Designing a minibinder against a phage integrase N-terminal domain

A tyrosine juts from one helix of the target, giving a binder both an aromatic face to lean on and a hydroxyl to hydrogen-bond with. The target is a phage integrase N-terminal SAM-like domain-containing protein from Amycolatopsis, possibly just one domain of it, and the binder has 64 residues. All structures and binding effects described here are computed, and none is measured.

Target sequence: MTTNLTKQGLPRPKNDVRRSYVEEWDRSLRAANRPHTTRYNYELAVTQLSDFLGGPELPGFLEKMDMPSDDDSDAAQDPTDVGRKHIEWYIAWMIDTRSASTALNKYKGVQRFFNYLVEGEEMDRHPMDRLKPGPGTPFPNSW

Starting binder: ELITPELDKKFKKFIKKYKPKTPQELIHAIHEFVNEIKGGDDDDDDEEAEELVKEFLEKYGAEQ

Backbone model:
Amino acid sequence: MTTNLTKQGLPRPKNDVRRSYVEEWDRSLRAANRPHTTRYNYELAVTQLSDFLGGPELPGFLEKMDMPSDDDSDAAQDPTDVGRKHIEWYIAWMIDTRSASTALNKYKGVQRFFNYLVEGEEMDRHPMDRLKPGPGTPFPNSW
Amino acid sequence: ELITPELDKKFKKFIKKYKPKTPQELIHAIHEFVNEIKGGDDDDDDEEAEELVKEFLEKYGAEQ
Repeated sequence: MTTNLTKQGLPRPKNDVRRSYVEEWDRSLRAANRPHTTRYNYELAVTQLSDFLGGPELPGFLEKMDMPSDDDSDAAQDPTDVGRKHIEWYIAWMIDTRSASTALNKYKGVQRFFNYLVEGEEMDRHPMDRLKPGPGTPFPNSW
Repeated sequence: ELITPELDKKFKKFIKKYKPKTPQELIHAIHEFVNEIKGGDDDDDDEEAEELVKEFLEKYGAEQ
């Protein structure tokens, strides 16, 4: 048996830098006595974001959705380079491949991760702070 | 027993679009589904979620 998963079976980003941040975050969540199922879903959301931004599906998805793309390589390498557009790409991808309900839960998990990074002063600005939610949701009402 | 026929039908509908292709993706889908039916709230950290995940993993032959 040889895997890149933790002994607890928690998901981890393929990218080394992003994986290190998630490992530190998991220690913080464990110190806050968060259960394994909660940590699994939070860390899965971030793992999926990381692997999407750094993976082969991103270029084809952006073309399929006719979304503008610039240089996105830095966001794939370091979570502190993630901006609003990367979150919007990921959420659109989750809506397209899952559902709006699932995408909302992914948004919550990712939001908590960036809260952690900002609170720990690893980032100055939260990439989701300009995504002001409508009533009860961070998504635009038109979805 | 925890997985009623009604709940199993909901799970199958949940993964219909997702269509997990690997055992690992199925494990992820099970965690996602259980989280979603419990409301996905910050206070959904009880042992019921862990038991339900284990029941689905056993039912679908998915292991870590």

That tyrosine is the target's Tyr40, which shares a helix with Thr37, Asn41, Leu44 and Gln48. Nearby, the target presents Arg98, Ser101, Thr102 and Lys106, while Arg34 and Pro35 sit in a loop. The binder lays its second helix across this site, with a loop on either side and its third helix near Thr37. Every substitution is in the binder, and each trial is built on and compared with the running best, initially the starting design.

1. The first trial, p.Ile27Pro/p.His28Asp, alters neighbours in the second helix. Ile27 only grazes the target's Tyr40, while His28 hydrogen-bonds to it and rests against Leu44. The pair is predicted to weaken binding. Asp28 still engages both target residues, but the binder's Lys17 loses its hydrogen bonds to the backbone of Ile95 and Asp96. Proline lacks the amide hydrogen that a helix relies on, making it the likelier culprit, though the two changes are not separated.

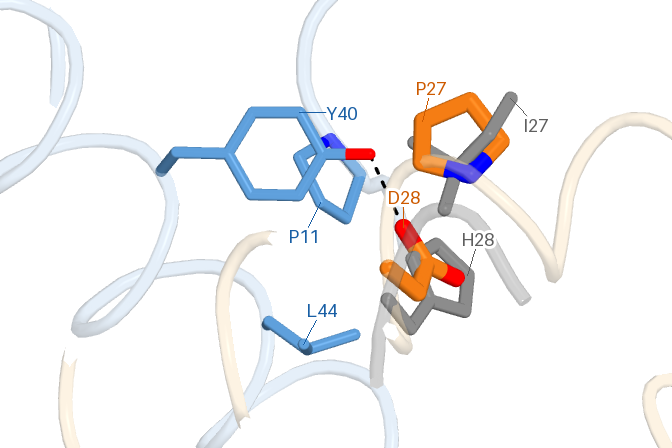
The p.Ile27Pro/p.His28Asp substitutions beside Tyr40 and Leu44, with old side chains gray, new ones orange and target residues blue. These views use one predicted model apiece and draw its polar contacts as dashes; only those that persist from model to model count as bonds in the text.

2. In p.Tyr18Arg/p.His28Tyr, the binder gives up a loop tyrosine lying against the target's Arg98, along with the histidine at Tyr40 and Leu44. Predicted binding is about the same, and neither change is kept. Arg18 gains a hydrogen bond to Thr102 but puts its positive charge beside Arg98, whose salt bridge to the binder's Glu32 disappears. Tyr28 trades a hydrogen bond for broader contact with the target's Pro11, Tyr40 and Leu44. Gains and losses may simply cancel.

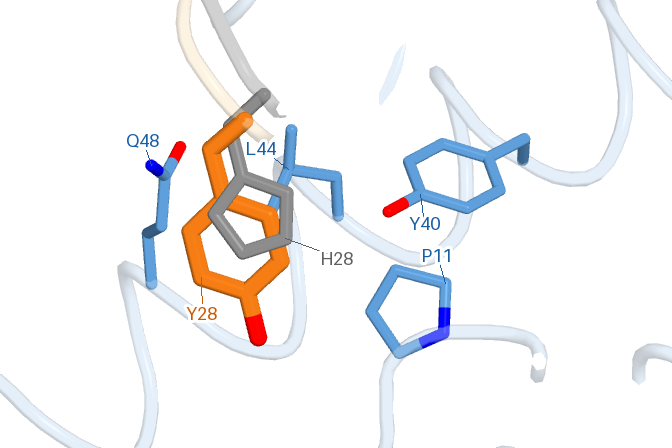
The p.His28Tyr substitution among the target's Pro11, Tyr40, Leu44 and Gln48.

3. Next, p.Glu36Lys reverses the charge of a second-helix residue that hydrogen-bonds to the target's Ser101 and Thr102. The variant is far less likely to bind, by the model, which cannot place it reliably. Lysine cannot accept hydrogen bonds from those hydroxyls, and it would bring positive charge toward a surface already carrying Arg98 and Lys106. Either could account for the loss.

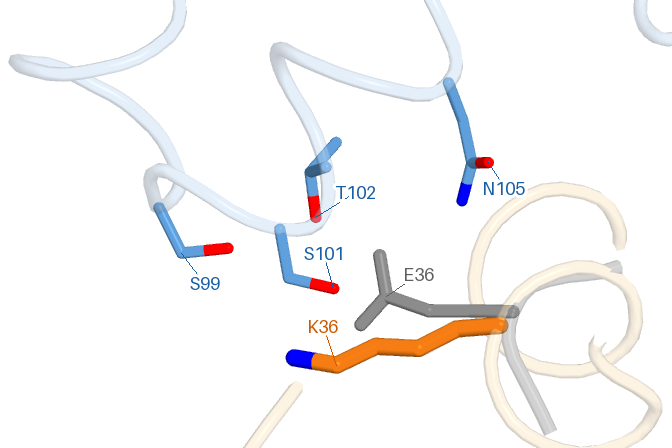
The p.Glu36Lys variant laid onto the earlier design's pose, near the target's Ser101, Thr102 and Asn105.

4. With p.Lys17Glu/p.Tyr18Gln, attention returns to the loop. Lys17 hydrogen-bonds to the backbone of the target's Ile95, Asp96 and Arg98, and Tyr18 leans on Arg98. This combination is predicted to weaken binding. Gln18 stays against Arg98 and reaches Thr102, but Glu17 hardly meets the target, and the binder's Glu32 again loses its bridge to Arg98. Backbone carbonyls exposed at the end of a helix suit a positive hydrogen-bond donor, so losing the lysine plausibly explains much of the cost.

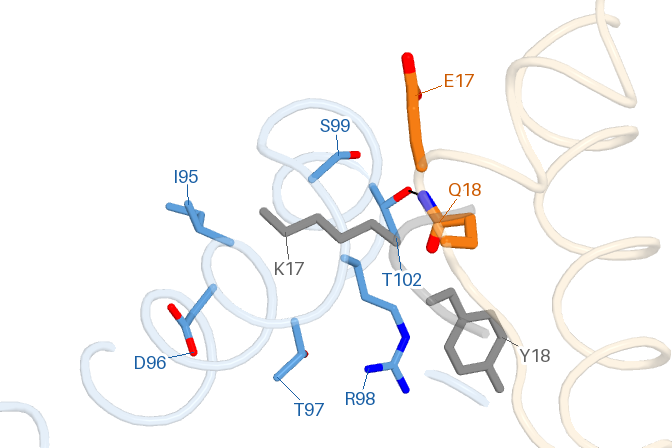
The p.Lys17Glu/p.Tyr18Gln substitutions alongside target residues Ile95 to Ser99 and Thr102.

5. The trial p.Glu32Phe/p.Ala49Glu replaces a well-connected residue and a peripheral one. Glu32 touches the target's Leu44, hydrogen-bonds to Gln48 and forms salt bridges with Arg98 and Lys106, whereas Ala49, in the third helix, just brushes Thr37. Together they are predicted to weaken binding greatly, and no dependable complex emerges. A bulky, uncharged ring seems a poor partner for that polar, basic patch, although Glu49 may contribute.

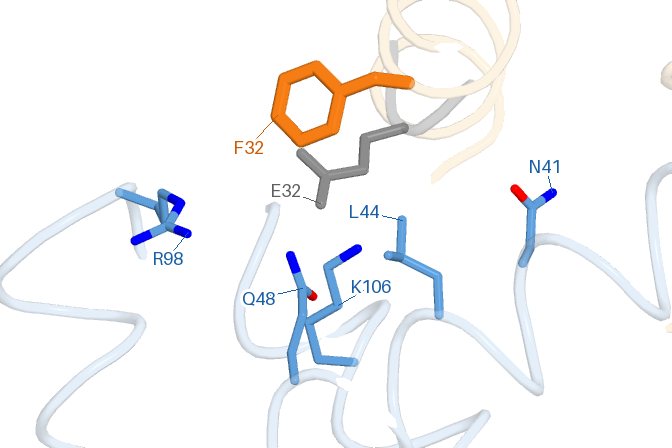
The p.Glu32Phe substitution with the target's Leu44, Gln48, Arg98 and Lys106.

6. In p.Ile27Arg/p.Asp46Ala, the isoleucine at the edge of the target's Tyr40 is replaced, as is a third-helix aspartate with no lasting hold on the target. The design is more likely to bind, by the model, and becomes the running best. Arg27 now lies against Tyr40, and Ala46 meets the target's Pro35. A long basic side chain can cover an aromatic ring, and a methyl group suits both a helix and a proline neighbour, so either change could be responsible.

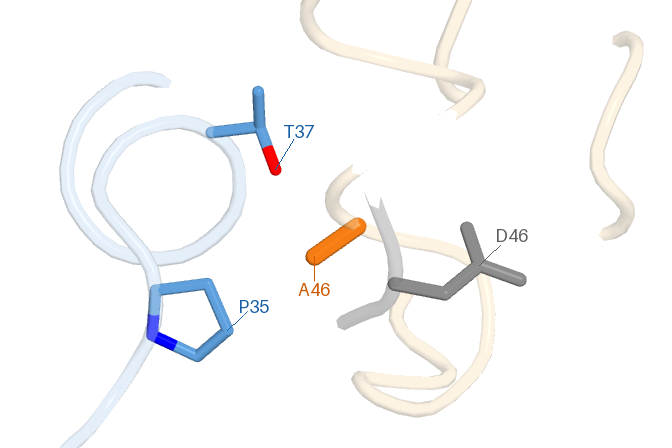
The p.Asp46Ala substitution near the target's Pro35 and Thr37.

7. The single substitution p.Asp41Val falls in the binder's acidic loop, where Asp41 makes no persistent contact with the target. It leaves predicted binding essentially unchanged and is not retained. Valine finds no partner either, suggesting that this particular charge matters little to the interface.

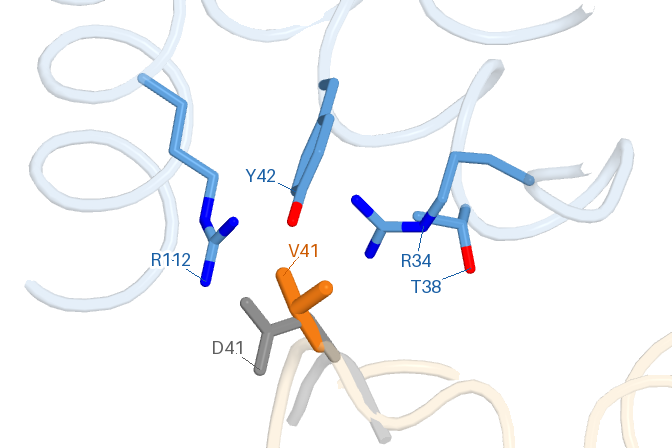
The p.Asp41Val substitution, with the target's Arg34, Thr38, Tyr42 and Arg112.

8. The triple p.Glu1Pro/p.Arg27Ile/p.Leu57Glu returns isoleucine to the position beside the target's Tyr40 and alters two residues outside the interface, at the N-terminus and in the third helix. By the model, it is much less likely to bind, and its placement is uncertain. The starting design docks with Ile27, so that reversal alone is an unlikely explanation. Leu57 may help hold the binder's helices together, a job glutamate would do badly, but this is untested.

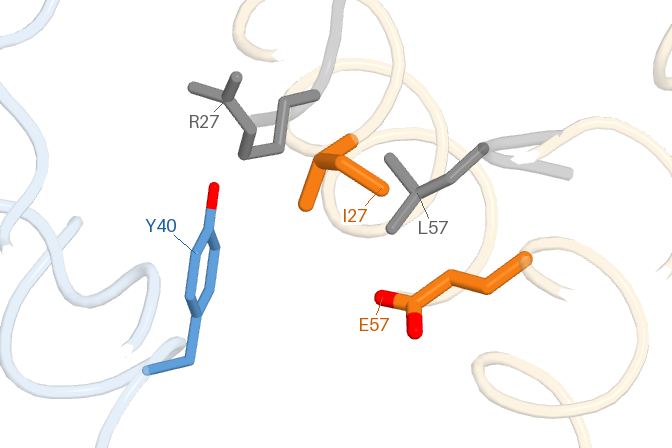
The p.Arg27Ile/p.Leu57Glu substitutions, with the target's Tyr40.

9. In p.Glu36Asp/p.Asp45Asn, the acid that bonds to the target's Ser101 and Thr102 is shortened, and a loop aspartate with no regular partner is neutralized. The model sees little difference in binding, so the running best stands. Asp36 keeps Thr102 and exchanges Ser101 for Asn105, while Asn45 remains unengaged and the binder's Lys17 lets go of the Asp96 backbone. This polar patch appears to offer alternative partners to a shorter side chain.

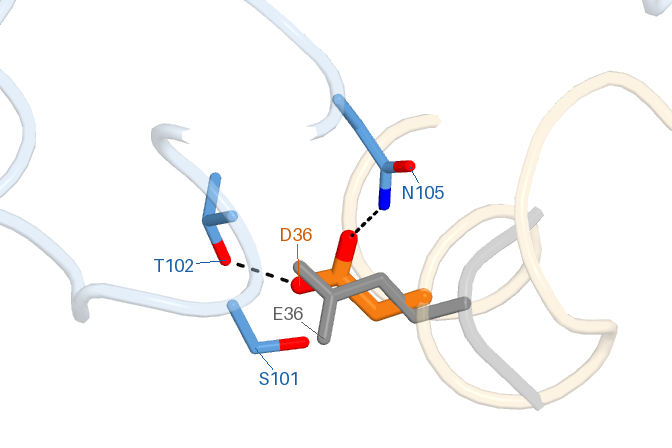
The p.Glu36Asp substitution facing the target's Ser101, Thr102 and Asn105.

10. With p.Glu36Gln, the same partner of Ser101 and Thr102 keeps its length and loses its charge. Again predicted binding holds about level, and Glu36 stays. Gln36 retains only its bond to the target's Thr102. Taken with the lysine and aspartate variants, this suggests that the position needs a hydrogen-bond acceptor and no positive charge, with negative charge optional.

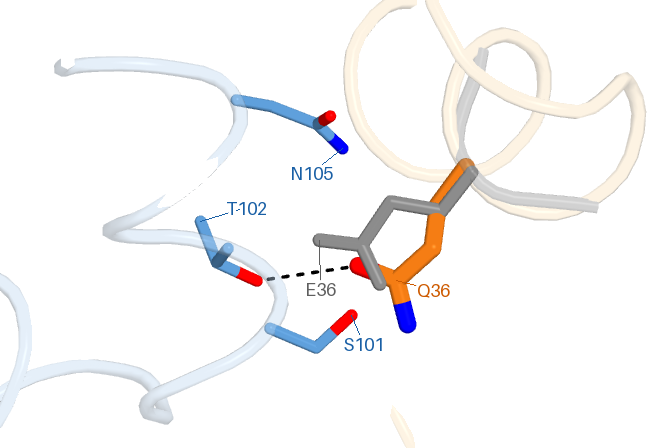
The p.Glu36Gln substitution beside the target's Ser101, Thr102 and Asn105.

11. The trial p.Tyr18Glu/p.His28Ile/p.Ala46His touches separate parts of the interface: Tyr18 at the target's Arg98, His28 at Tyr40 and Leu44, and Ala46 at Pro35. The set is predicted to weaken binding sharply. Glu18 forms a salt bridge with Arg98, His46 still meets Pro35, and the binder's Glu25 gains a bond to the target's Met1 backbone. However, Ile28 contacts Thr3 and Leu44 while leaving Tyr40, and the binder's Lys17 loses Asp96 and Thr97. Those losses may outweigh the gains, though the contacts hardly explain so large a drop.

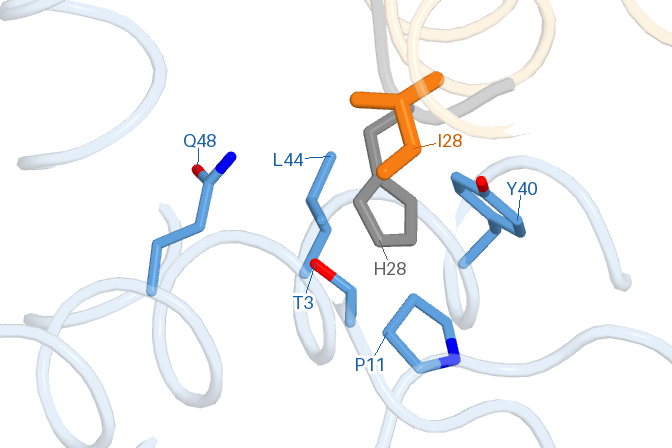
The p.His28Ile substitution among the target's Thr3, Tyr40 and Leu44.

12. In p.His31Gln/p.Glu32Gln/p.Glu50His, the outgoing residues are His31, against the target's Tyr40; Glu32, touching Leu44, bonded to Gln48 and paired with Lys106; and Glu50, against Thr37. The resulting design is far less likely to bind, by the model, and yields no trustworthy complex. Like phenylalanine, glutamine at position 32 cannot form a salt bridge with Lys106. That shared loss is suggestive, but both variants carry other substitutions.

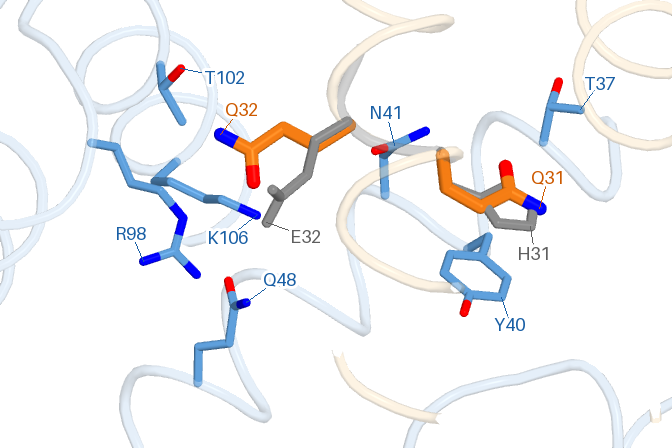
The p.His31Gln/p.Glu32Gln substitutions, with the variant laid onto the earlier design's pose, near the target's Tyr40, Gln48 and Lys106.

13. The substitution p.Arg27Lys exchanges one long basic side chain for another where the binder covers the target's Tyr40. No real change in binding is predicted, and arginine is retained. Lys27 lies against the same ring, so the guanidinium group itself seems dispensable.

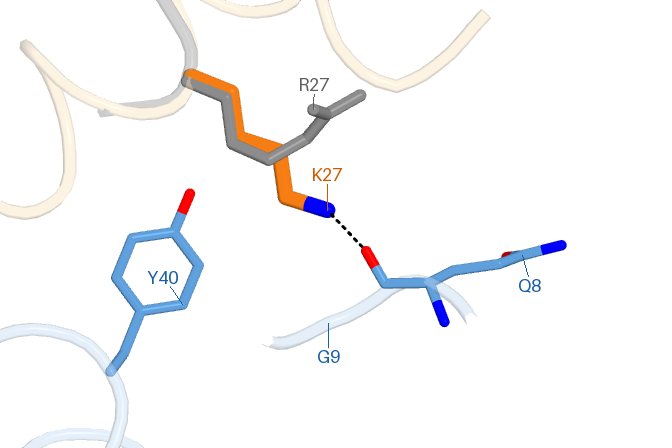
The p.Arg27Lys substitution near the target's Gln8, Gly9 and Tyr40.

14. In p.Glu36Asp/p.Ala46Thr/p.Glu50Pro, the acid at the target's Ser101 and Thr102 changes along with the third-helix residues touching Pro35 and Thr37. Together these are predicted to weaken binding. Asp36 bonds to Thr102 and Asn105 as in trial 9, and Pro50 still touches Thr37, but Thr46 drifts from Pro35. Despite new hydrogen bonds elsewhere, the binder's Asp43 loses its salt bridge with Arg34 and its contacts with Pro35 and Thr38. Since Asp36 was tolerated earlier, threonine and proline, both poor helix formers, probably unsettle the third helix and the loop before it.

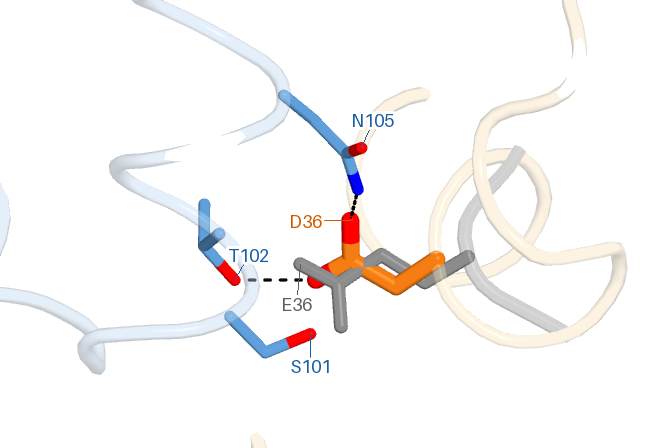
The p.Glu36Asp substitution with the target's Ser101, Thr102 and Asn105.

15. The trial p.Glu1Ser/p.His28Asp/p.Glu32Asp alters the unengaged N-terminus, the histidine at the target's Tyr40 and Leu44, and the glutamate at Leu44, Gln48 and Lys106. It is predicted to strengthen binding, and all three substitutions enter the running best. Ser1 stays clear of the target, Asp28 preserves the histidine's contacts, and Asp32 keeps only the Lys106 salt bridge. The binder's Asn35 gains a hydrogen bond to Asn41. Shorter side chains may let the helix sit more snugly, though no single change can be credited. The result also adds to the suspicion of proline in trial 1.

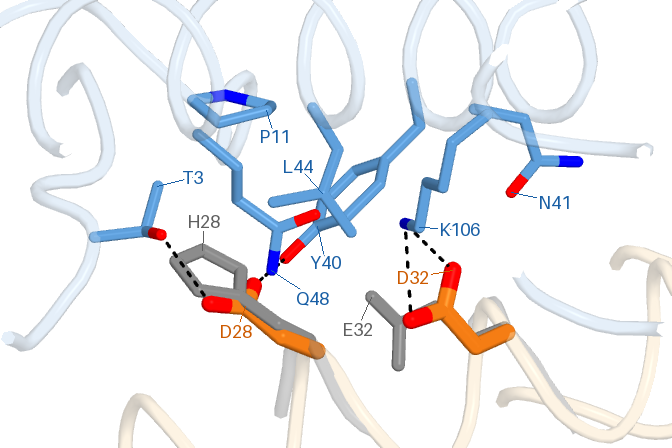
The p.His28Asp/p.Glu32Asp substitutions facing the target's Tyr40, Asn41, Leu44 and Lys106.

16. With p.Ile3Leu, a residue in the binder's N-terminal loop that has no consistent target contact is replaced by its isomer. This design is more likely to bind, by the model, and takes over as the running best. Leu3 makes no lasting contact either, so the interface does not explain the gain. An effect on the binder's own fold is possible.

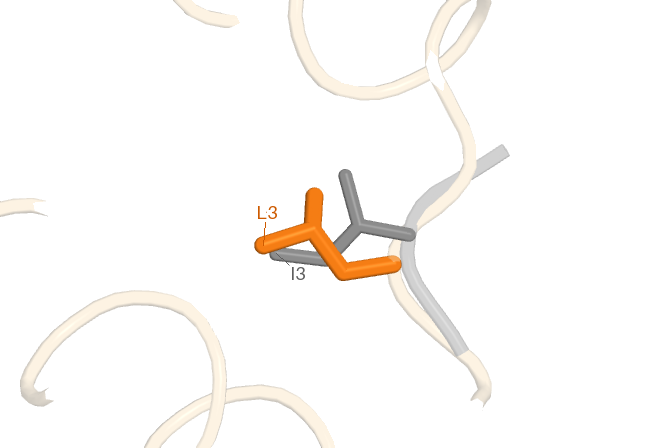
The p.Ile3Leu substitution, with no target residue close enough to be drawn.

The best design overall comes from trial 16 and carries p.Glu1Ser/p.Ile3Leu/p.Ile27Arg/p.His28Asp/p.Glu32Asp/p.Asp46Ala. It is predicted to bind far better than the start, with a confidently modelled interface.

Final binder: SLLTPELDKKFKKFIKKYKPKTPQELRDAIHDFVNEIKGGDDDDDAEEAEELVKEFLEKYGAEQ

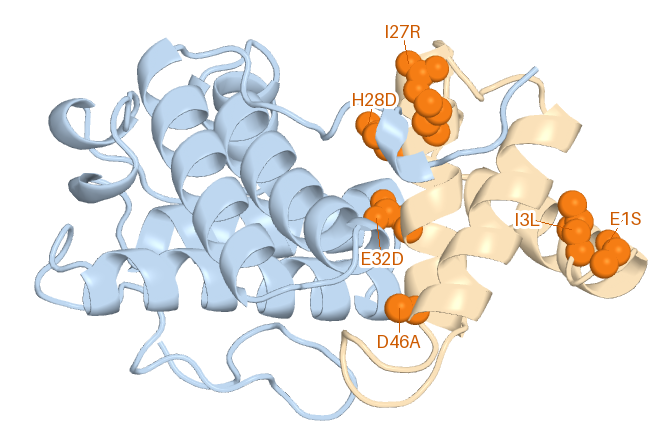
The whole final complex, with the target pale blue, the binder pale orange and side chains that differ from the start as orange spheres.

The predictions favor a largely polar binder whose second helix carries acids toward the target's basic patch. Binder position 32 seems to need a carboxylate for Lys106, and aspartate is long enough. Position 36 wants an acceptor for Thr102, whether glutamate, aspartate or glutamine. The target's Tyr40 is met by hydrogen bonds from Gln24 and Asp28 and by the side chain of His31, while Asn35 bonds to Asn41. Arginine and lysine serve about equally at position 27.

On one flank, the predictions favor Lys17 at the backbone of the target's Asp96 and Arg98, with Tyr18 beside Arg98. On the other, the binder's Asp42 and Asp43 pair with Arg112 and Arg34, alanine at position 46 fits against Pro35, and Glu50 meets Thr37. The clearest thing to avoid is lysine at position 36. On evidence from combined substitutions, the predictions also disfavor an uncharged residue at 32, an acid at 17 or 57, isoleucine at 28 and proline within the helices.